Tuning a nanobody against a Pseudomonas anti-anti-sigma factor

The starting design is a 124-residue nanobody that sits on a Pseudomonas anti-anti-sigma factor mainly through two binding loops, CDR2 and CDR3.

Starting design: QVQLQESGGGLVQPGGSLRLSCAASGFTFSDYDMSWVRQAPGEGREWVSGILAFMGITDYADSVKGRFTIARDNVKNTLYLLMDSLKSDDTAVYYCAKSSAWLALGYIEDLDSWGQGTQVTVSS

Target: MIAFERVGERLQAAVHTELTIYQVAELHSAASPWLAQPCDWALDLDEVPEIDGAGLQWLLHLYHQLRASGHALSVTQASACVAEAMRLCPTALASPACP

The two are predicted to dock like this:
């Protein structure tokens, strides 16, 4: 579901499953030992076939937890669905008119 | 042909304020995380602040928290840094930079495009 490899000062992490409410608890359990000894992460999401609101919240949680320890999360690759989900509305649509 | 052009630097007394601007072109500004990075004379580059494309979440280096405010205007394709309560230690060239990754605030190696920089000098 998620694979980890330490490369120098950076943890390489690759997610091979969906980022959804059905998977985030197990993903977090697998990630927890690495977050206890924090370093910068390179997170590869290129093989993620599906993401929902729980998945986005888990990514945001990882981001905040790493930043709180003085480290960075970096999503270096993303599947089309993940990239679309992280995309903000254009500024012309960021107003109340953005559906 | 990403272009980033900083402005708003200058000489200011301790306790003073400045607003930096960065005009962006050659890419879809709203899709990318953006950062301010500074370099003091004889020192390495220090990440100062960033703002995510995702939800507009902001973050700051501990050295500037509570004094600096980052903002982006996705209509004008402009990044801002409001600097208040300036100290002599804030003297540096300030660079606007674009990330090549997502959620990547605080990691300078993911910054793939840089402006020319604007000098900020805090001196009595």

Numbering runs sequentially along each chain and follows no antibody scheme. In CDR2, F54 lies against the target's helical residues L56, L60 and M86, I57 also meets L60, and D59 forms a salt bridge with target R67, which framework residue W47 touches too.

CDR3 lies along a target strand. Its W102 makes a backbone-to-backbone hydrogen bond with target V75 and rests against V75, Q77, A78 and M86. Binder L103 meets target L73, V75 and M86, while binder A104 and L105 touch target S74 and Y63, respectively. Further along the loop, Y107 covers target R10, D40 and A72, and D110 forms a salt bridge with R10 and a hydrogen bond with S74.

All structures and binding effects here are computed, and only experiments could confirm them.

1. What does F to M at position 54, in CDR2, do to the starting design? The modelled interaction gets stronger. Methionine keeps the contacts with target L56, L60 and M86 and adds C89, although binder W47 loses touch with target R67. A flexible chain probably follows this hydrophobic surface more closely than a rigid ring. This variant becomes the best design so far, and M54 is carried forward.

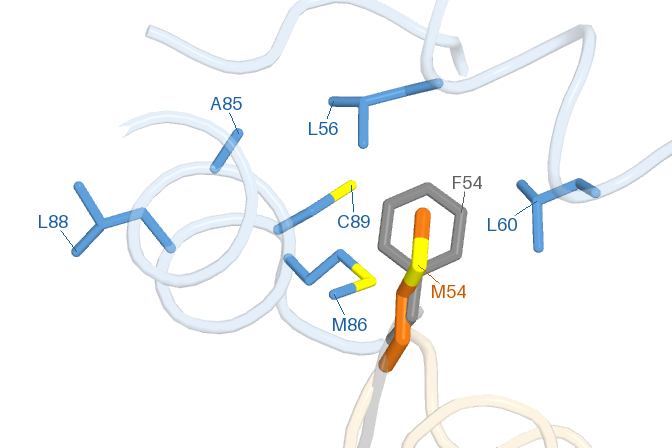
F to M at position 54, with the old side chain gray, the new one orange, and target L56, L60, A85, M86, L88 and C89 blue. Throughout, dashed lines are the polar contacts of just the one model drawn; some don't hold up in repeat predictions, and the text doesn't count them.

2. How does Y to I at position 107, in CDR3, compare with the best design so far? Computed binding goes down sharply. In the M54 design, tyrosine hydrogen-bonds to target R10 and lies against R10, D40 and A72, whereas isoleucine keeps only A72. Binder D110 also loses its salt bridge to R10. New links from binder D31 to target R87 and from binder L105 to target R67 do not compensate. The site seems to need tyrosine's reach and hydroxyl, and Y107 stays.

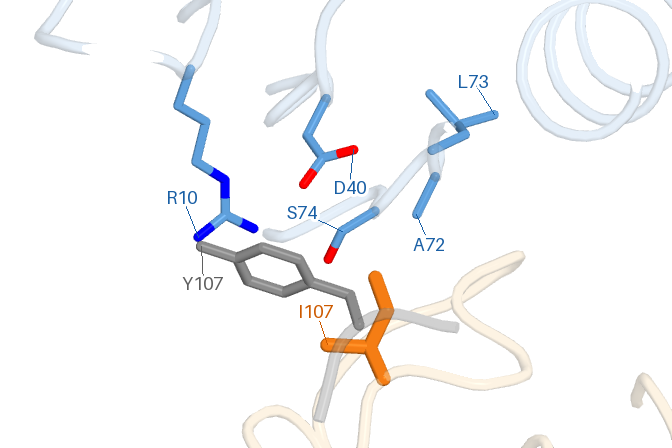
Y to I at position 107, beside target R10, D40, A72, L73 and S74.

3. What follows from M to S at position 55, in CDR2? The variant is far less likely to bind, by the model. Methionine rests against C89 in a target loop, while serine only grazes P90 and T91. Serine is probably too short and polar to cover this patch, and M55 is kept.

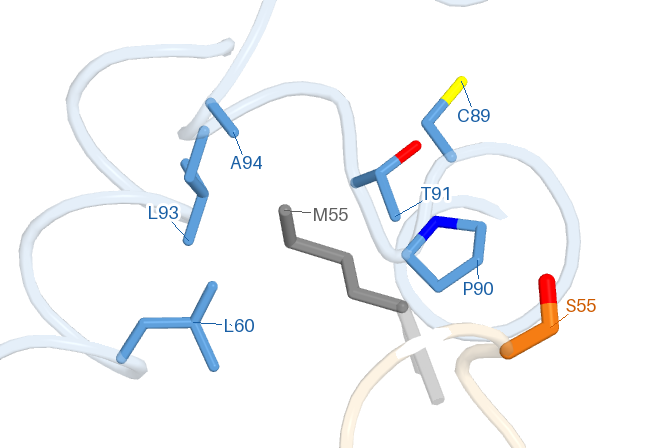
M to S at position 55, with target L60, C89, P90, T91, L93 and A94.

4. How does G to D at position 106, in CDR3, fare? The modelled interaction gets much weaker. Glycine lies just within reach of target R67 and A72, and with aspartate the nanobody cannot be placed reliably. An acid near an arginine may look attractive, but the loop may depend on glycine's small size or backbone freedom. The change is dropped.

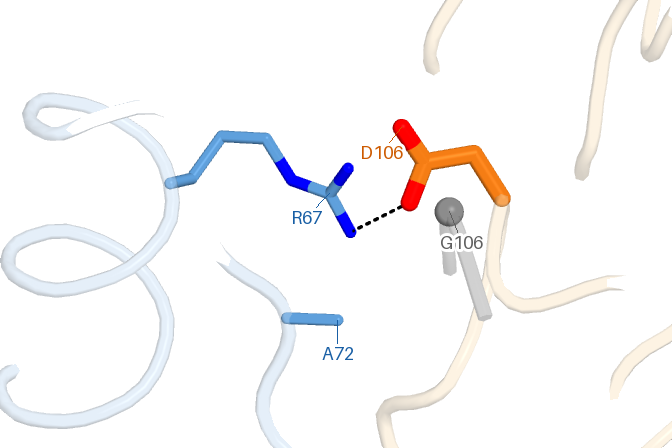
G to D at position 106, near target R67 and A72.

5. What is the effect of A to Y at position 104, also in CDR3? Computed binding falls steeply. Alanine's methyl group sits against S74 on the target strand. The tyrosine variant has no dependable arrangement from which to read contacts, though a large ring could plausibly push the loop off the strand. A104 remains.

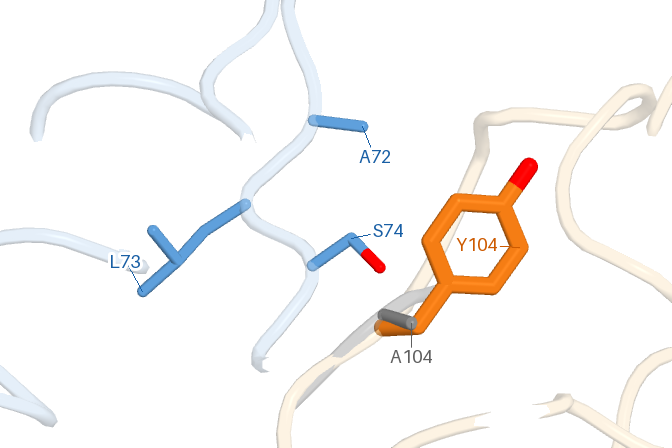
A to Y at position 104, alongside target A72, L73 and S74.

6. What happens next door, with L to F at position 103? By the model, binding becomes much less likely. Leucine touches target L73, V75 and M86, while phenylalanine keeps L73 and V75 and trades M86 for L59, L60 and Y63. Elsewhere, binder D31 gains a salt bridge with target R87, and binder Y107 leaves target D40. These contacts alone do not explain the drop, though the ring may fit awkwardly between helix and strand. Leucine is retained.

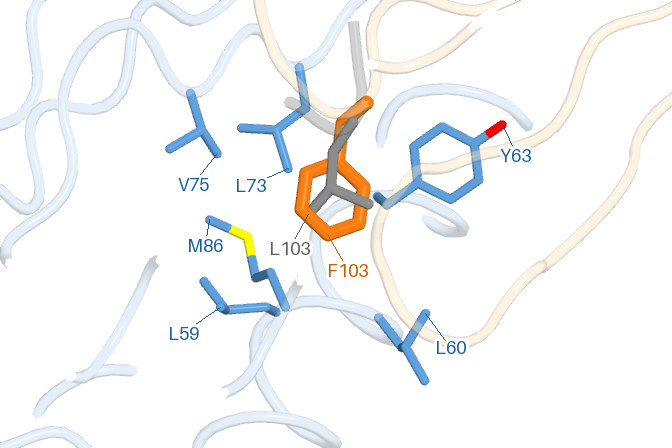
L to F at position 103, among target L59, L60, Y63, L73, V75 and M86.

7. Where does D to G at position 31, in CDR1, leave the design? Its modelled interaction is much weaker. Aspartate leans on the target's helical R87, which glycine scarcely reaches, and a gained contact between binder I57 and target L60 does not make up for it. Removing the side chain may cost support at this edge or loosen the loop, and D31 stays.

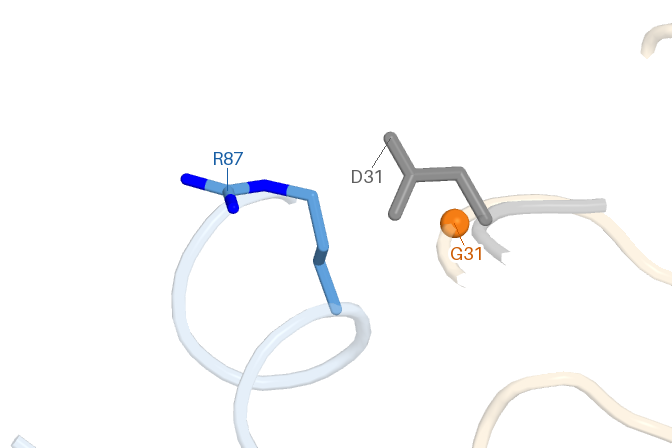
D to G at position 31, next to target R87.

8. How does CDR3 respond to A to D at position 104? Computed binding goes down a long way. Alanine's contact with target S74 gives way to a complex too uncertain to interpret. Since tyrosine and aspartate both do badly here, the position probably wants a small, uncharged side chain against the strand. Alanine is kept.

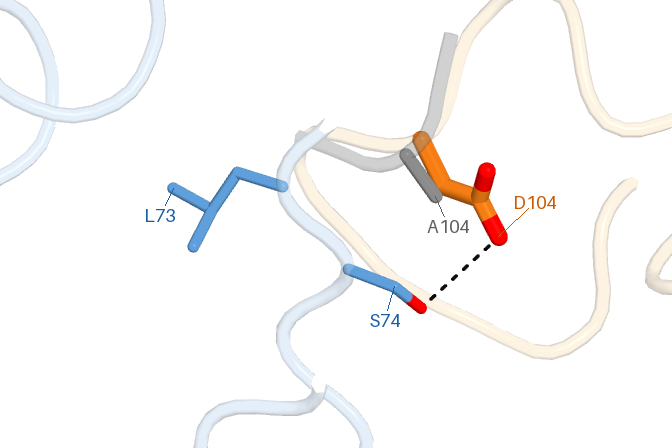
A to D at position 104, with target L73 and S74.

9. What comes of L to K at position 52, in CDR2? The model finds this variant far less likely to bind. In the best design so far, leucine lies against target Y63, but the lysine variant settles into no trustworthy position. Bringing a charge into a hydrophobic contact may cost too much in lost hydration. L52 stays.

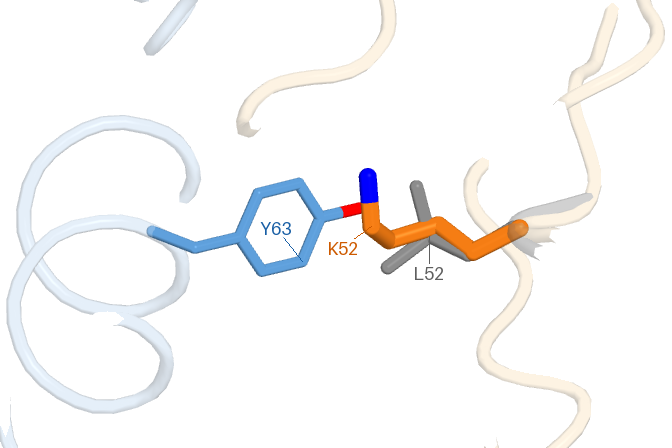
L to K at position 52, with the variant laid onto the earlier design's pose near target Y63.

10. What does L to W at position 103 do in CDR3? It greatly weakens the modelled interaction. Leucine nestles against target L73, V75 and M86, while tryptophan leaves the binding geometry unresolved. Together with the phenylalanine result, this suggests a space that suits a branched aliphatic chain better than a larger aromatic one. The change is discarded.

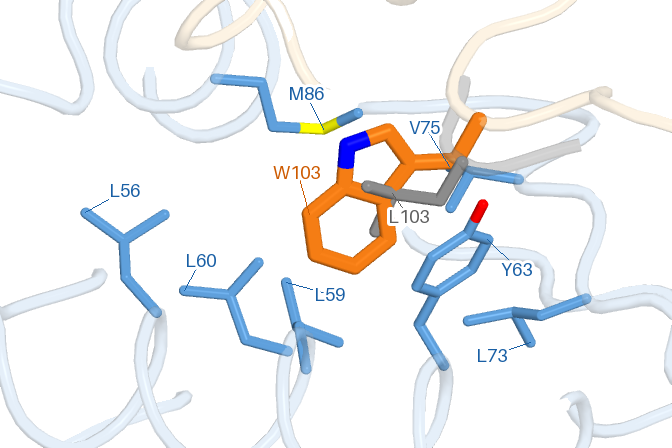
L to W at position 103, among target L56, L59, L60, Y63, L73, V75 and M86.

11. How does W to F at position 102, in CDR3, turn out? Computed binding drops heavily. Tryptophan spans target V75, Q77, A78 and M86 while its backbone pairs with V75, and no reliable complex emerges with phenylalanine. The smaller ring could in principle keep that backbone bond, but may cover too little surface to hold the loop there. W102 remains.

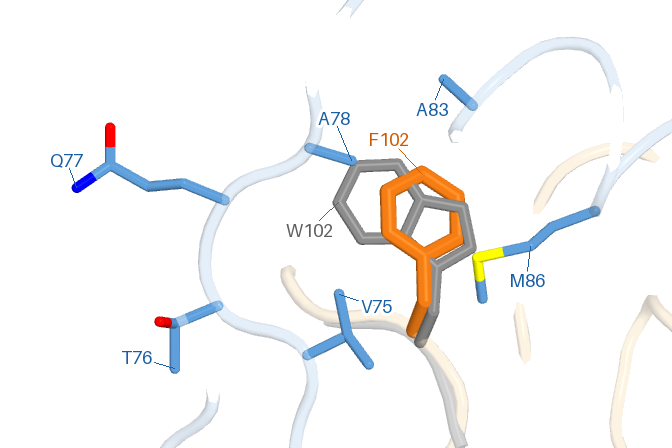
W to F at position 102, with target V75, T76, Q77, A78, A83 and M86.

12. And what of W to L at position 102? This variant is also much less likely to bind, by the model. Its placement is uncertain, so neither the backbone bond to target V75 nor the surrounding packing can be confirmed. Hydrophobic character alone appears insufficient, which points to the broad, flat indole itself. Tryptophan is kept.

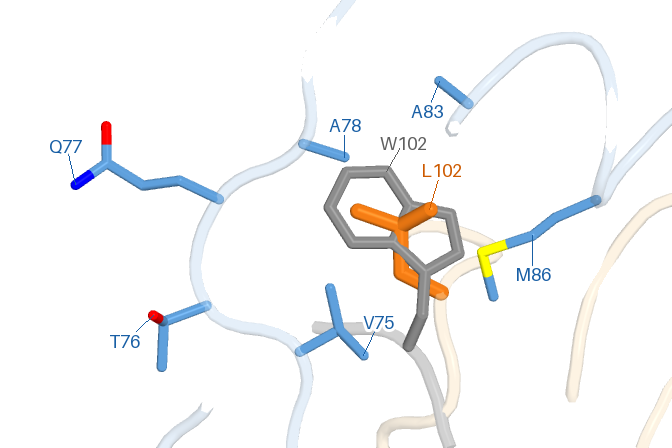
W to L at position 102, beside target V75, T76, Q77, A78, A83 and M86.

13. What results from M to N at position 55, in CDR2? The modelled interaction becomes far weaker. Methionine's packing against target C89 is replaced by faint contact with L60, C89 and L93. Binder D59 gains a hydrogen bond to target Y63 and binder L103 reaches target L59, but binder L52 comes away from Y63. Like serine, asparagine seems a poor match for this largely nonpolar patch, and it is not adopted.

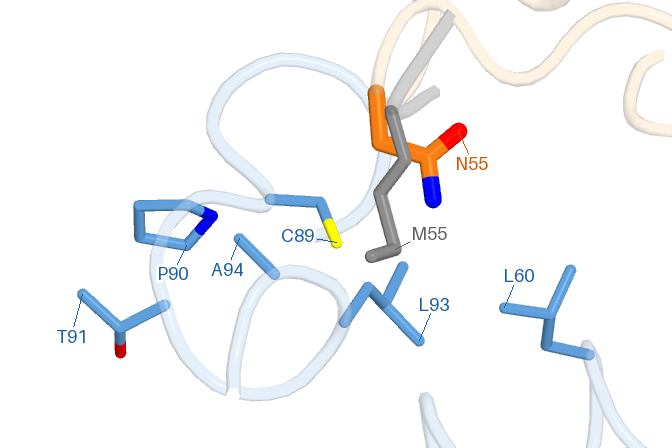
M to N at position 55, near target L60, C89, P90, T91, L93 and A94.

14. What difference does D to L at position 110, in CDR3, make? Computed binding goes down markedly. Aspartate's salt bridge to target R10 and hydrogen bond to S74 disappear, and leucine only brushes S74. Binder Y107 also loses target D40, although binder D31, I57 and A101 gain contacts with target R87, L60 and T76, respectively. A bulky hydrophobic group may sit badly in these polar surroundings, and the change is dropped.

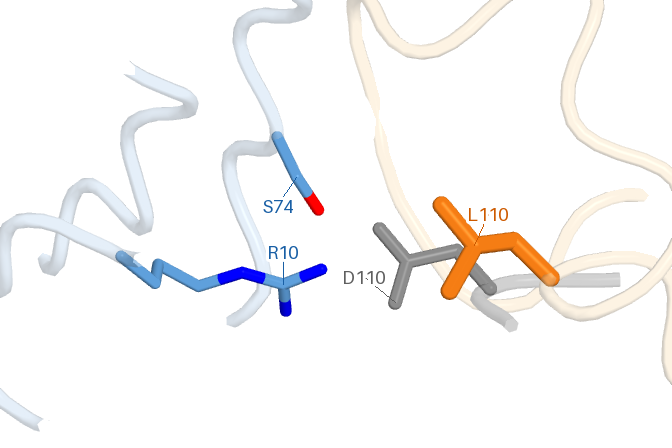
D to L at position 110, with target R10 and S74.

15. How does the design take A to L at position 101, in CDR3? It becomes much less likely to bind, by the model. Alanine only skims target S74, V75 and T76, and the leucine variant cannot be positioned with any certainty. Light contact need not mean spare room, and added bulk may disturb the backbone pairing of neighbouring binder W102. A101 stays.

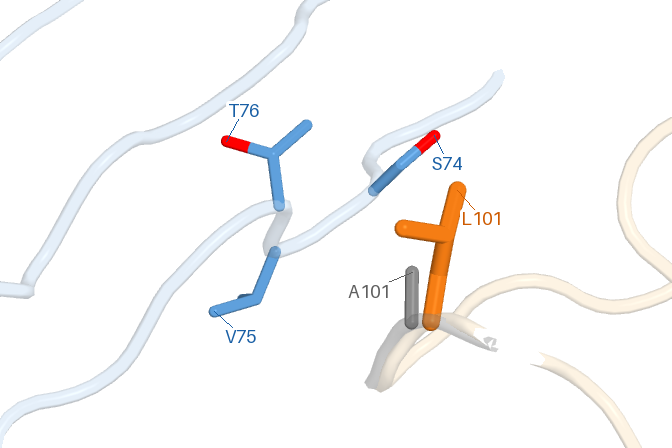
A to L at position 101, along target S74, V75 and T76.

16. What does M to L at position 55 mean for CDR2? The modelled interaction weakens greatly. Leucine rests on target T91, whereas methionine rests on C89. With serine, asparagine and now a hydrophobic replacement all doing badly, methionine's length and unbranched flexibility probably matter as well as its nonpolar character. M55 is retained.

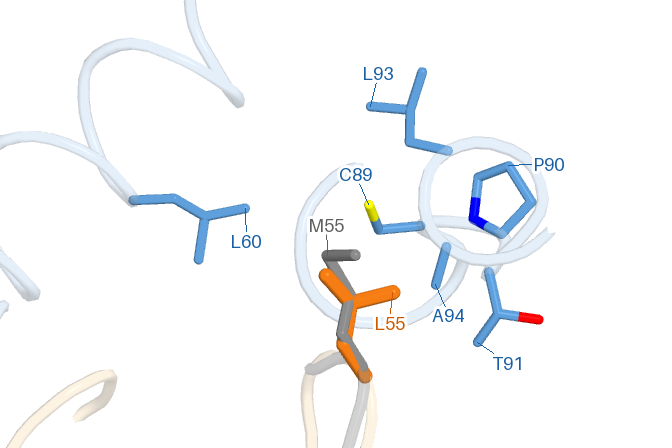
M to L at position 55, beside target L60, C89, P90, T91, L93 and A94.

17. What is the outcome of L to F at position 105, in CDR3? Computed binding falls far below that of the best design so far. Leucine sits against target Y63, but phenylalanine yields no credible arrangement. Aromatic rings can stack only with suitable room and orientation, which this loop may not offer. Leucine stays.

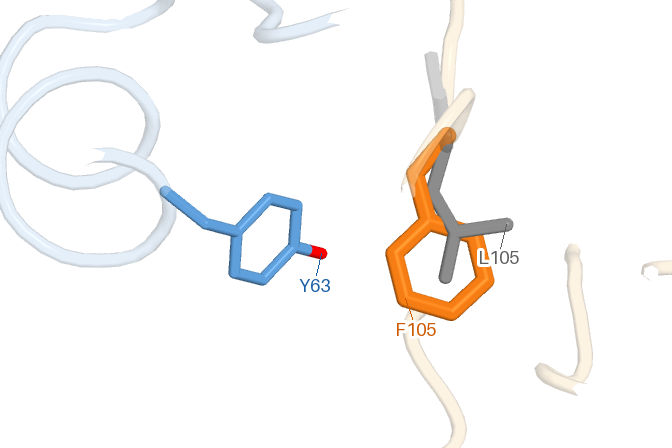
L to F at position 105, next to target Y63.

18. How does D to S at position 110, in CDR3, compare? The variant is more likely to bind, by the model. Serine gives up the salt bridge to target R10 and the hydrogen bond to S74, keeping only a light touch on S74, so the contacts do not explain the gain. The salt bridge is evidently dispensable, which suggests that leucine's trouble here lies in its bulk or hydrophobicity. S110 joins M54 in the best design so far.

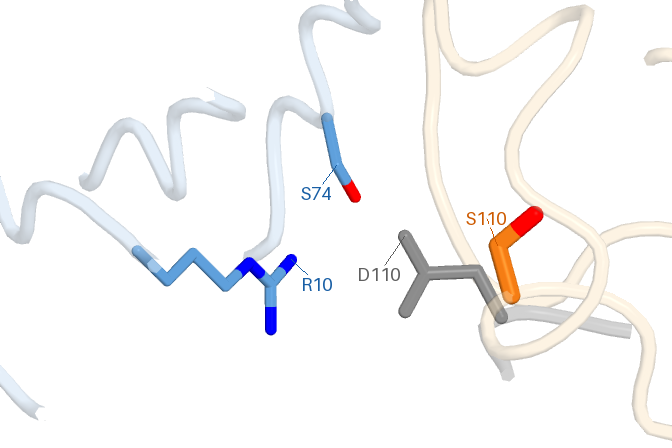
D to S at position 110, near target R10 and S74.

19. What does D to Y at position 31, in CDR1, do to this design? Computed binding stays about the same. Tyrosine lies against target R87, as aspartate does. Set beside the glycine result, this suggests that having a side chain here matters more than having a negative charge. With no clear gain, D31 is kept.

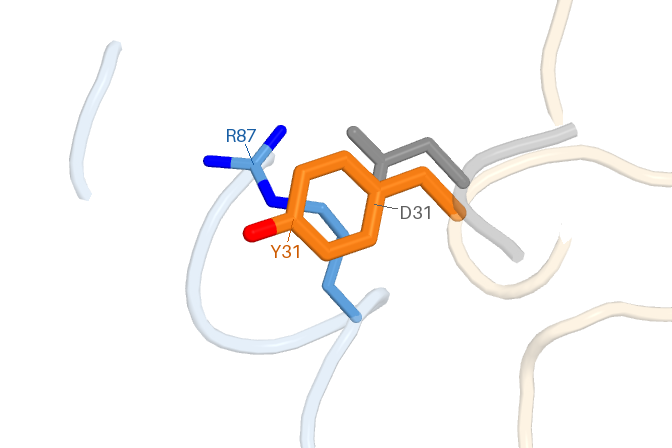
D to Y at position 31, beside target R87.

The best design overall carries F to M at position 54 and D to S at position 110. By the model, it is far more likely to bind than the starting design, and its interface is predicted with confidence.

Final design: QVQLQESGGGLVQPGGSLRLSCAASGFTFSDYDMSWVRQAPGEGREWVSGILAMMGITDYADSVKGRFTIARDNVKNTLYLLMDSLKSDDTAVYYCAKSSAWLALGYIESLDSWGQGTQVTVSS

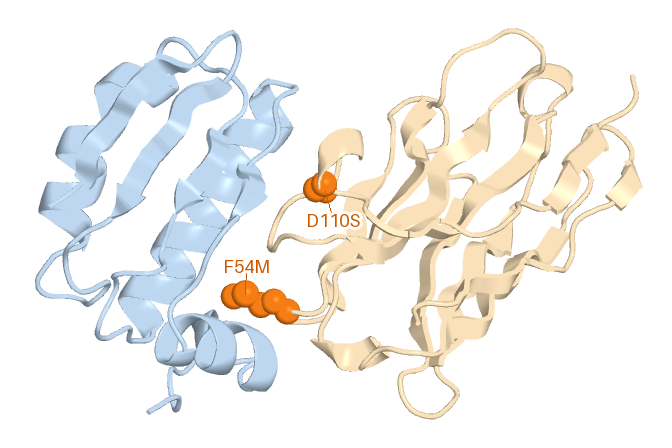
The whole final complex, with the target pale blue, the binder pale orange, and the changed side chains M54 and S110 as orange spheres.

The predictions favor a binder whose CDR3 fits closely along the target strand around V75. W102 supplies a broad indole and a backbone hydrogen bond, and L103 an aliphatic chain against target L73, V75 and M86. Y107 offers a polar aromatic group to target R10. Around them, small residues are preferred at binder positions 101, 104 and 106, and small, polar serine does best among those tried at 110.

On the target's helices and adjoining loop, the predictions favor flexible hydrophobic chains. In the final design, binder M54 meets target L56, L60, M86 and L93, and binder M55 meets target P90 and L93. Leucines at binder positions 52 and 105 suit target Y63, and position 31 appears to need a side chain that reaches target R87. Binder I57 touches target L60 and binder D59 bonds to target Y63 and R67, though neither is tested by a change.

The changes to avoid, by the model, are larger rings at binder positions 103 and 105, smaller side chains at 102 and 107, and added bulk or charge at 101, 104 and 106. The same goes for lysine at 52, shorter or polar chains at 55, glycine at 31 and leucine at 110. Extra contacts or a salt bridge do not by themselves raise computed binding against this target, which appears to depend more on how well each side chain fits its place.